How does a helical binder settle onto a surface that mixes greasy side chains on strands with charged ones on loops? It has to cover the first without stripping water from the second, unless it offers them polar partners in return. That is the problem this Roadblock/LAMTOR2 domain-containing protein from Halobacteriales poses for an 88-residue minibinder.

The target sequence: MTATTRNRPEFDTVQLTIEPKEAQELIEQSLKGLQSSVTEDGILLRSSDGMLVAILHDGSPTDEQRRTELAYRVAPPSELATRRGKKIFETLESHRV

The starting binder, which meets it with two helices: HPSPKEQRRQRVHRLLRELNEIGLKYGRRMNRIDDRFDRDAARVYRNPDADSLAKLARIKRRFERQMDQLYREYRRDLVAALERLLAQ

Predicted complex (target, then binder):
Amino acid sequence: MTATTRNRPEFDTVQLTIEPKEAQELIEQSLKGLQSSVTEDGILLRSSDGMLVAILHDGSPTDEQRRTELAYRVAPPSELATRRGKKIFETLESHRV
Amino acid sequence: HPSPKEQRRQRVHRLLRELNEIGLKYGRRMNRIDDRFDRDAARVYRNPDADSLAKLARIKRRFERQMDQLYREYRRDLVAALERLLAQ
């Protein structure tokens, strides 16, 4: 039993070298059962229970190596959404800055 | 004045901060519910008697009710935060 796991943020962030749309396509090839919504602010990914799992949005305006910021769920209470977030991170890890 | 791209990034960062604050609030409540369940269950295991199964059932039902209420309130706050972003 550790208190440290309960002090984590709901979402962690990483920067990706690919565009948000490219990241979405890789995720959709790798994972089933996600609901995606393309919005003005970015691409929202939700699990089937409706919980927000990840956001793919614009990265740095000036750094071509940081084209997408991925925010992904790393903490409960939705264990389904947390497992989905981990899989999204793993799918995109090779594109991580 | 930030560019439109930077404005969009700022809105997402505000949402993420808000979601983090909501998570910390409900995480503290979840910890208290977990701690109470653990203490109550441990007491039954230390002092077993003919009523032990009934005691554990009551402890479990209380835990389940508390977690159900917590999840409803948490999901309500998360949906509200997302709706504020989408309304701009």

Every structure and outcome here is a computed prediction, untested by experiment. Each swap is made in the binder, on the current lead, meaning the best design so far.

## Mutant 1

Do Arg11Lys and Leu15Ser weaken binding? Yes, predicted binding falls sharply.

In the starting design, Arg11 on the first helix forms a salt bridge with the target's Asp41, while the binder's Leu15 grazes target Ile55. The mutant cannot be placed reliably. Lysine keeps the charge with less reach, and serine gives up hydrophobic bulk and suits a helix less well, so either swap could be responsible.

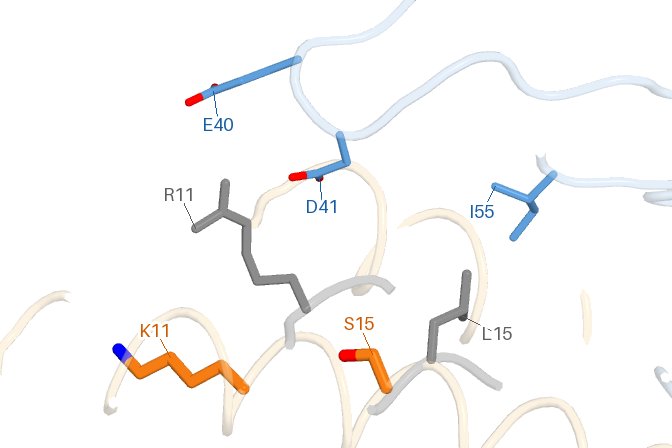
Arg11Lys and Leu15Ser are laid onto the earlier pose near target Glu40, Asp41 and Ile55, with old side chains gray, new ones orange and target residues blue. Each close-up shows one of several predicted models, with close polar atoms joined by dashes; some don't hold up in repeat predictions, and the text doesn't count them.

## Mutant 2

Is the mutant with Leu16Lys and Asp34Glu a stronger or weaker binder than the current lead? Much weaker, by prediction.

Leu16 rests against the target's Phe11 and Ala71, and the binder's Asp34 pairs with target Arg6. No dependable pose remains after the swaps. A charge pushed into a nonpolar patch seems the likelier cause, since glutamate stays acidic, but neither swap is tested alone.

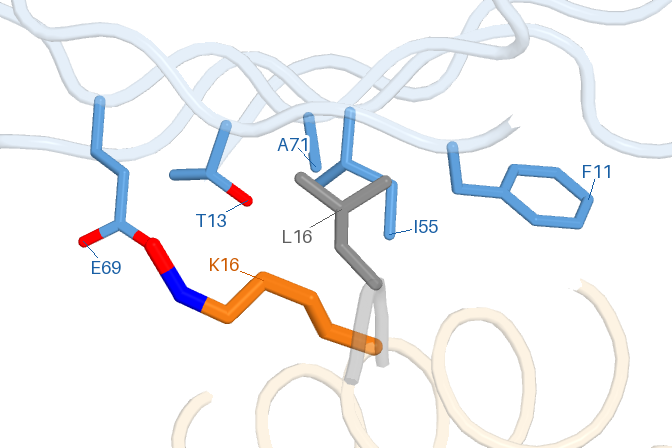
Leu16Lys is shown among target residues including Phe11, Ile55 and Ala71.

## Mutant 3

How does Tyr74Ala look for binding? Very poor; modelled binding deteriorates greatly.

Tyr74, on the second helix, hydrogen-bonds to the target's Glu10 and Arg73 and lies against its Glu10 and Pro77. Alanine has neither the ring nor the hydroxyl, and losing packing and hydrogen bonds together probably explains why the binder's placement becomes uncertain.

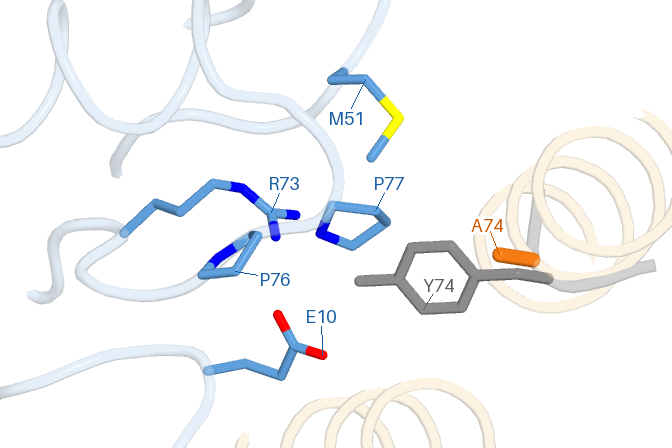
Tyr74Ala is overlaid on the earlier pose beside target Glu10, Arg73 and Pro77.

## Mutant 4

Which direction does the predicted affinity move with Leu82Val? Upward, by a wide margin.

Leu82, on the second helix, only brushes the target's Leu44 and Arg46, whereas valine sits against its Leu52. Elsewhere, binder Lys5, Arg11 and Leu85 gain packing with target Pro61, Asp41 and Leu44, respectively. The smaller side chain may let both helices seat better. This mutant becomes the current lead.

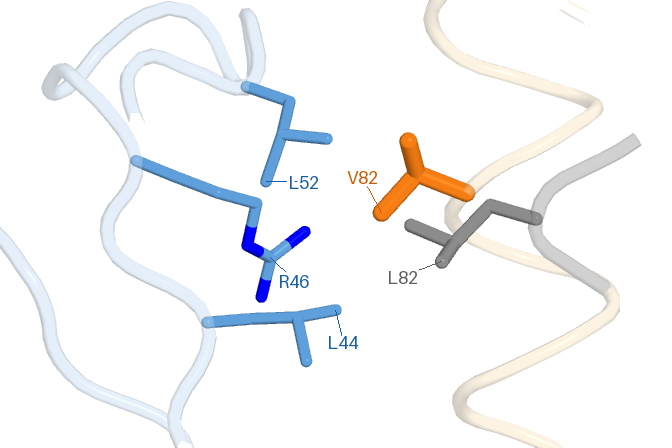
Leu82Val appears with target Leu44, Arg46 and Leu52.

## Mutant 5

Are Arg11Tyr and Val79Thr predicted to strengthen or weaken binding? To weaken it severely.

In the current lead, Arg11 forms salt bridges with the target's Glu40 and Asp41, and the binder's Val79 just reaches target Gly50. The mutant has no trustworthy pose. Neutral tyrosine cannot replace those charge pairs, though threonine's added polarity may also contribute.

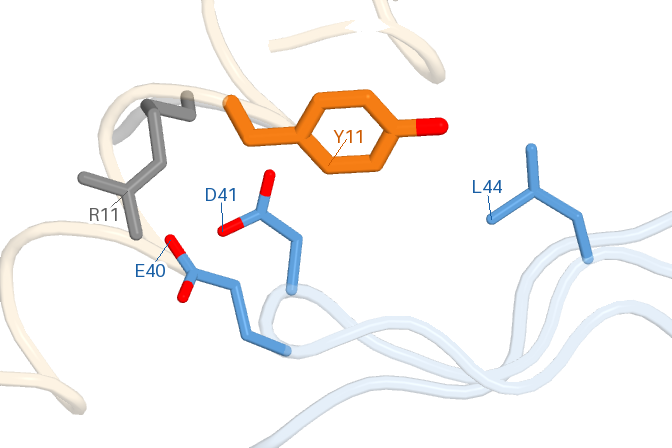
Arg11Tyr is superimposed on the earlier pose by target Glu40, Asp41 and Leu44.

## Mutant 6

Will Tyr71Asn let the binder engage the target more strongly? No, about as strongly in the prediction.

Tyr71, on the second helix, leans on the target's Pro77, which the smaller asparagine hardly reaches. That ring contact therefore appears dispensable. The swap is not kept.

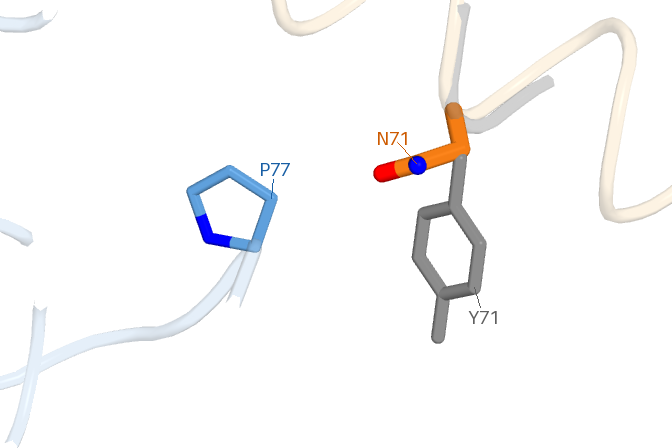
Tyr71Asn is drawn next to target Pro77.

## Mutant 7

Do Asn31Thr and Asp34Met weaken binding? No, predicted binding looks unaffected.

Neither first-helix position holds a lasting contact in the current lead. Threonine adds none, while methionine meets the target's Met1, and binder Arg75 loses its salt bridge to target Asp49. The gain and loss may cancel, or both may be minor. The current lead stands.

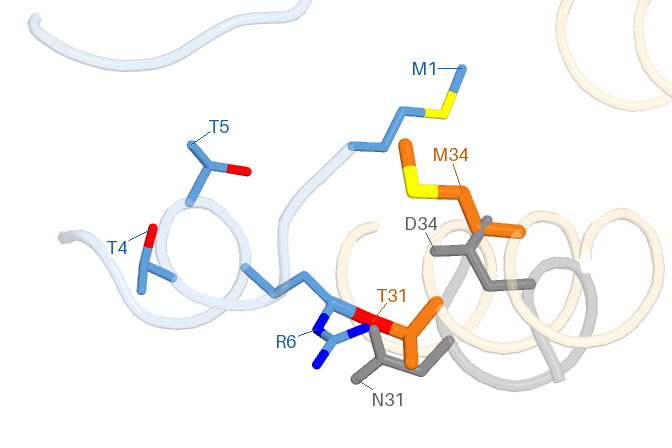
Asn31Thr and Asp34Met are shown with target Met1, Thr4, Thr5 and Arg6.

## Mutant 8

Is the Arg8Lys mutant a stronger or weaker binder than the current lead? Weaker, as modelled.

Arg8, early in the first helix, lies against the target's Glu40 and Asp41, hydrogen-bonds to the backbone of that glutamate and forms a salt bridge with target Asp58. Lysine retains only the Glu40 packing. Binder Lys5 also loses target Pro61, and binder Arg9 loses its hold on Asp58. Charge alone seems insufficient: arginine's broad guanidinium group can serve several partners at once.

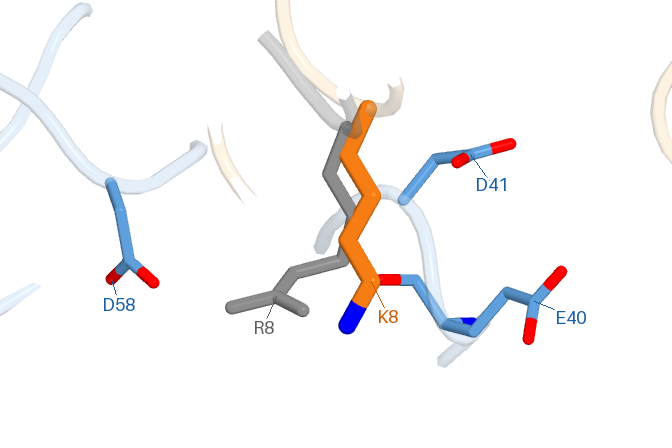
Arg8Lys appears beside target Glu40, Asp41 and Asp58.

## Mutant 9

How does Met30Leu look for binding? Unremarkable, with computed binding essentially unchanged.

Neither side chain keeps a steady contact with the target, which fits a tolerant position. Binder Arg8 loses its salt bridge to target Asp58, and binder Arg9 its packing there, with no obvious cause or cost. The swap is not carried forward.

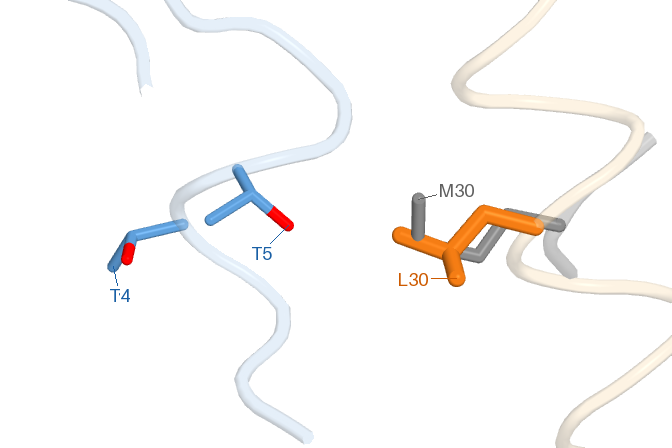
Met30Leu is drawn with target Thr4 and Thr5.

## Mutant 10

Which direction does the expected affinity move with Asn20His? Steeply downward.

Asn20, on the first helix, hydrogen-bonds to the backbone of the target's Glu10. Histidine can form hydrogen bonds too, but its larger ring may not fit so close to the target's main chain. With no reliable pose for the mutant, that remains an inference.

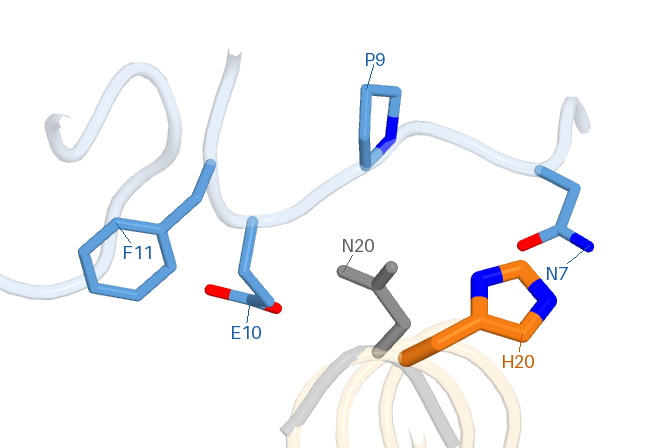
Asn20His is laid onto the earlier pose near target Pro9, Glu10 and Phe11.

## Mutant 11

Are Lys5Arg and Val12Leu predicted to strengthen or weaken binding? To weaken it.

Arginine keeps lysine's contacts with the target's Asp58 and Pro61, adding a salt bridge to Asp58 and a hydrogen bond to the Gly59 backbone. Leucine, like valine, touches target Asp41, Ile55 and His57. However, binder Arg9, while gaining contact with His57, loses its Asp58 packing and its hydrogen bonds to the backbone of Asp58 and Gly59. Either larger side chain might displace it, outweighing the new bonds.

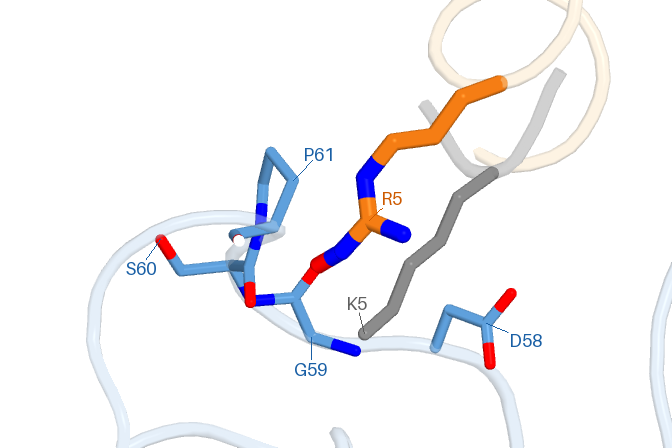
Lys5Arg is shown along target Asp58, Gly59, Ser60 and Pro61.

## Mutant 12

Will Val82Tyr let the binder engage the target more strongly? No, far less strongly, according to the prediction.

Val82 nestles against the target's Leu52, and with tyrosine no convincing complex emerges. Since leucine also fares much worse than valine here, the space probably suits only a compact side chain.

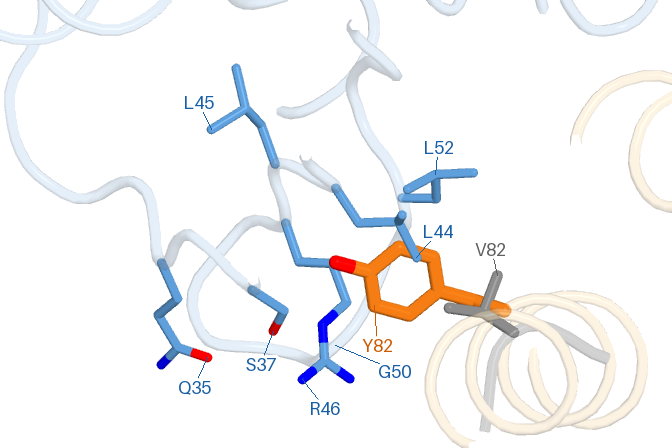
Val82Tyr is overlaid on the earlier pose among target Leu44, Arg46 and Leu52.

## Mutant 13

Do Leu19Trp and Leu24Asn weaken binding? Yes, modelled binding drops heavily.

On the first helix, Leu19 presses against the target's Phe11, while the binder's Leu24 skims target Asn7. The mutant's placement is uncertain. Tryptophan may crowd the hydrophobic patch, and asparagine may destabilize the helix, but their effects cannot be separated.

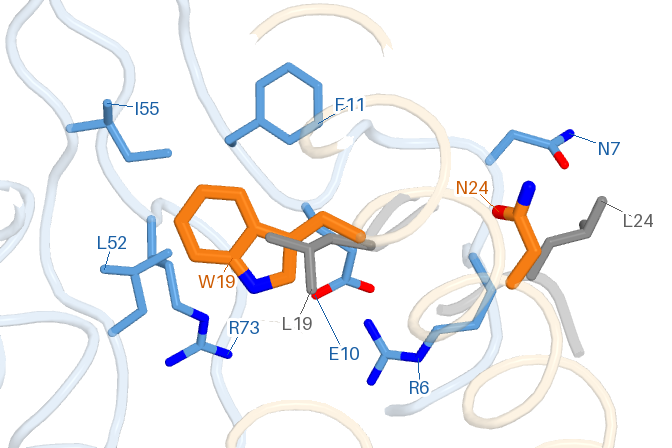
Leu19Trp and Leu24Asn appear with target residues including Asn7, Phe11 and Ile55.

## Mutant 14

Is the mutant with Arg8His and Asp38Leu a stronger or weaker binder than the current lead? It is predicted to be far weaker.

Histidine is shorter than arginine and mostly uncharged, so it is unlikely to preserve the links from binder Arg8 to target Glu40, Asp41 and Asp58. The binder's Asp38 only grazes target Met1. The earlier lysine result points toward position 8, though no reliable pose confirms this and leucine may share the blame.

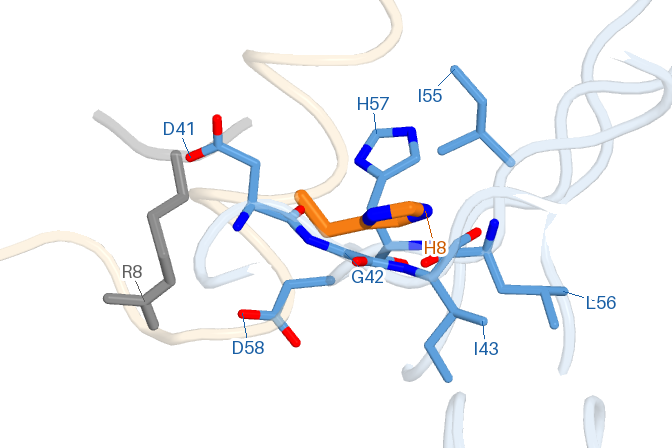
Arg8His is superimposed on the earlier pose near target Asp41, His57 and Asp58.

## Mutant 15

How do Val12Ile and Tyr74Phe look for binding? Poor; predicted binding deteriorates drastically.

Val12 fits against the target's Asp41, Ile55 and His57. The binder's Tyr74 hydrogen-bonds to target Glu10 and the backbone of target Pro76. Phenylalanine removes the hydroxyl, and isoleucine adds bulk where space may be tight. Either could explain why the mutant finds no dependable pose.

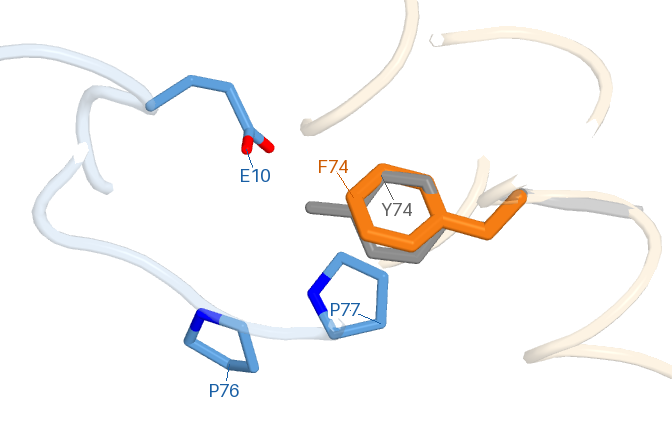
Tyr74Phe is laid onto the earlier pose beside target Glu10, Pro76 and Pro77.

## Mutant 16

Which direction does the computed affinity move with Met30Ala and Leu85Phe? Upward.

On the second helix, phenylalanine keeps leucine's contact with the target's Leu44 and extends to its Asp41, while binder Leu86 gains target Ser37. Where binder Met30 has no steady contact, Ala30 makes a backbone hydrogen bond to target Arg6. Broader packing, the new bond or both may account for the gain, and both swaps are kept.

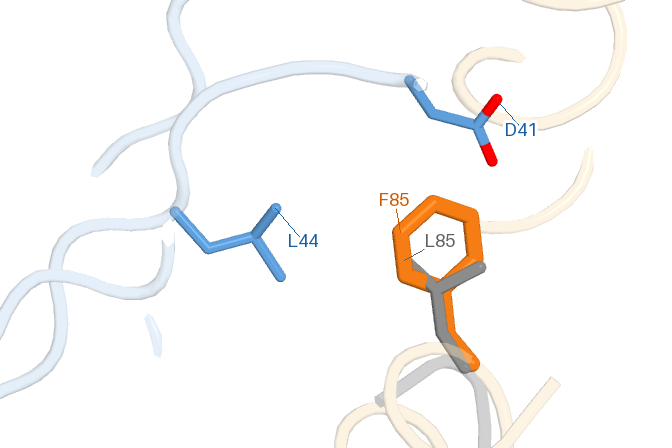
Leu85Phe is shown with target Asp41 and Leu44.

## What does this target want from a binder?

The best design overall carries Met30Ala, Leu82Val and Leu85Phe, and is predicted to bind far better than the start, with a confidently modelled interface.

Its sequence: HPSPKEQRRQRVHRLLRELNEIGLKYGRRANRIDDRFDRDAARVYRNPDADSLAKLARIKRRFERQMDQLYREYRRDLVAAVERFLAQ

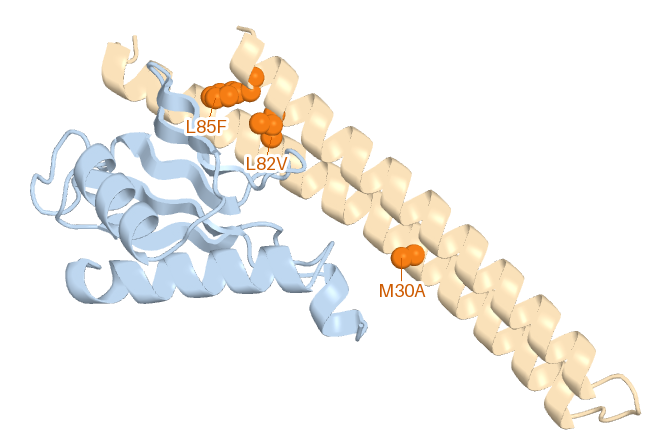
The whole complex shows the target in pale blue and the binder in pale orange, with Met30Ala, Leu82Val and Leu85Phe as orange spheres.

The predictions favor arginines at binder positions 8, 9 and 11, facing the target's acidic Glu40, Asp41, Asp58 and Glu69. The evidence is cleanest at position 8, where even lysine falls short; position 9 is supported only by its contacts. They also favor keeping the binder's Asn20, and its Tyr74 for both packing and hydrogen bonding.

Against the strands, they favor carefully sized nonpolar side chains: binder Val12, Leu16 and Leu19 over the patch around target Phe11 and Ile55, and a compact valine at binder position 82 beside target Leu52. The binder's Phe85 and Ala30 are favored as a pair, while positions 31, 34 and 71 can tolerate some change.

The changes to avoid appear to be adding bulk at binder positions 12, 19, 20 or 82, putting charge into the hydrophobic patch, and trimming the polar groups that reach the target's loops, although several of these warnings rest on paired swaps.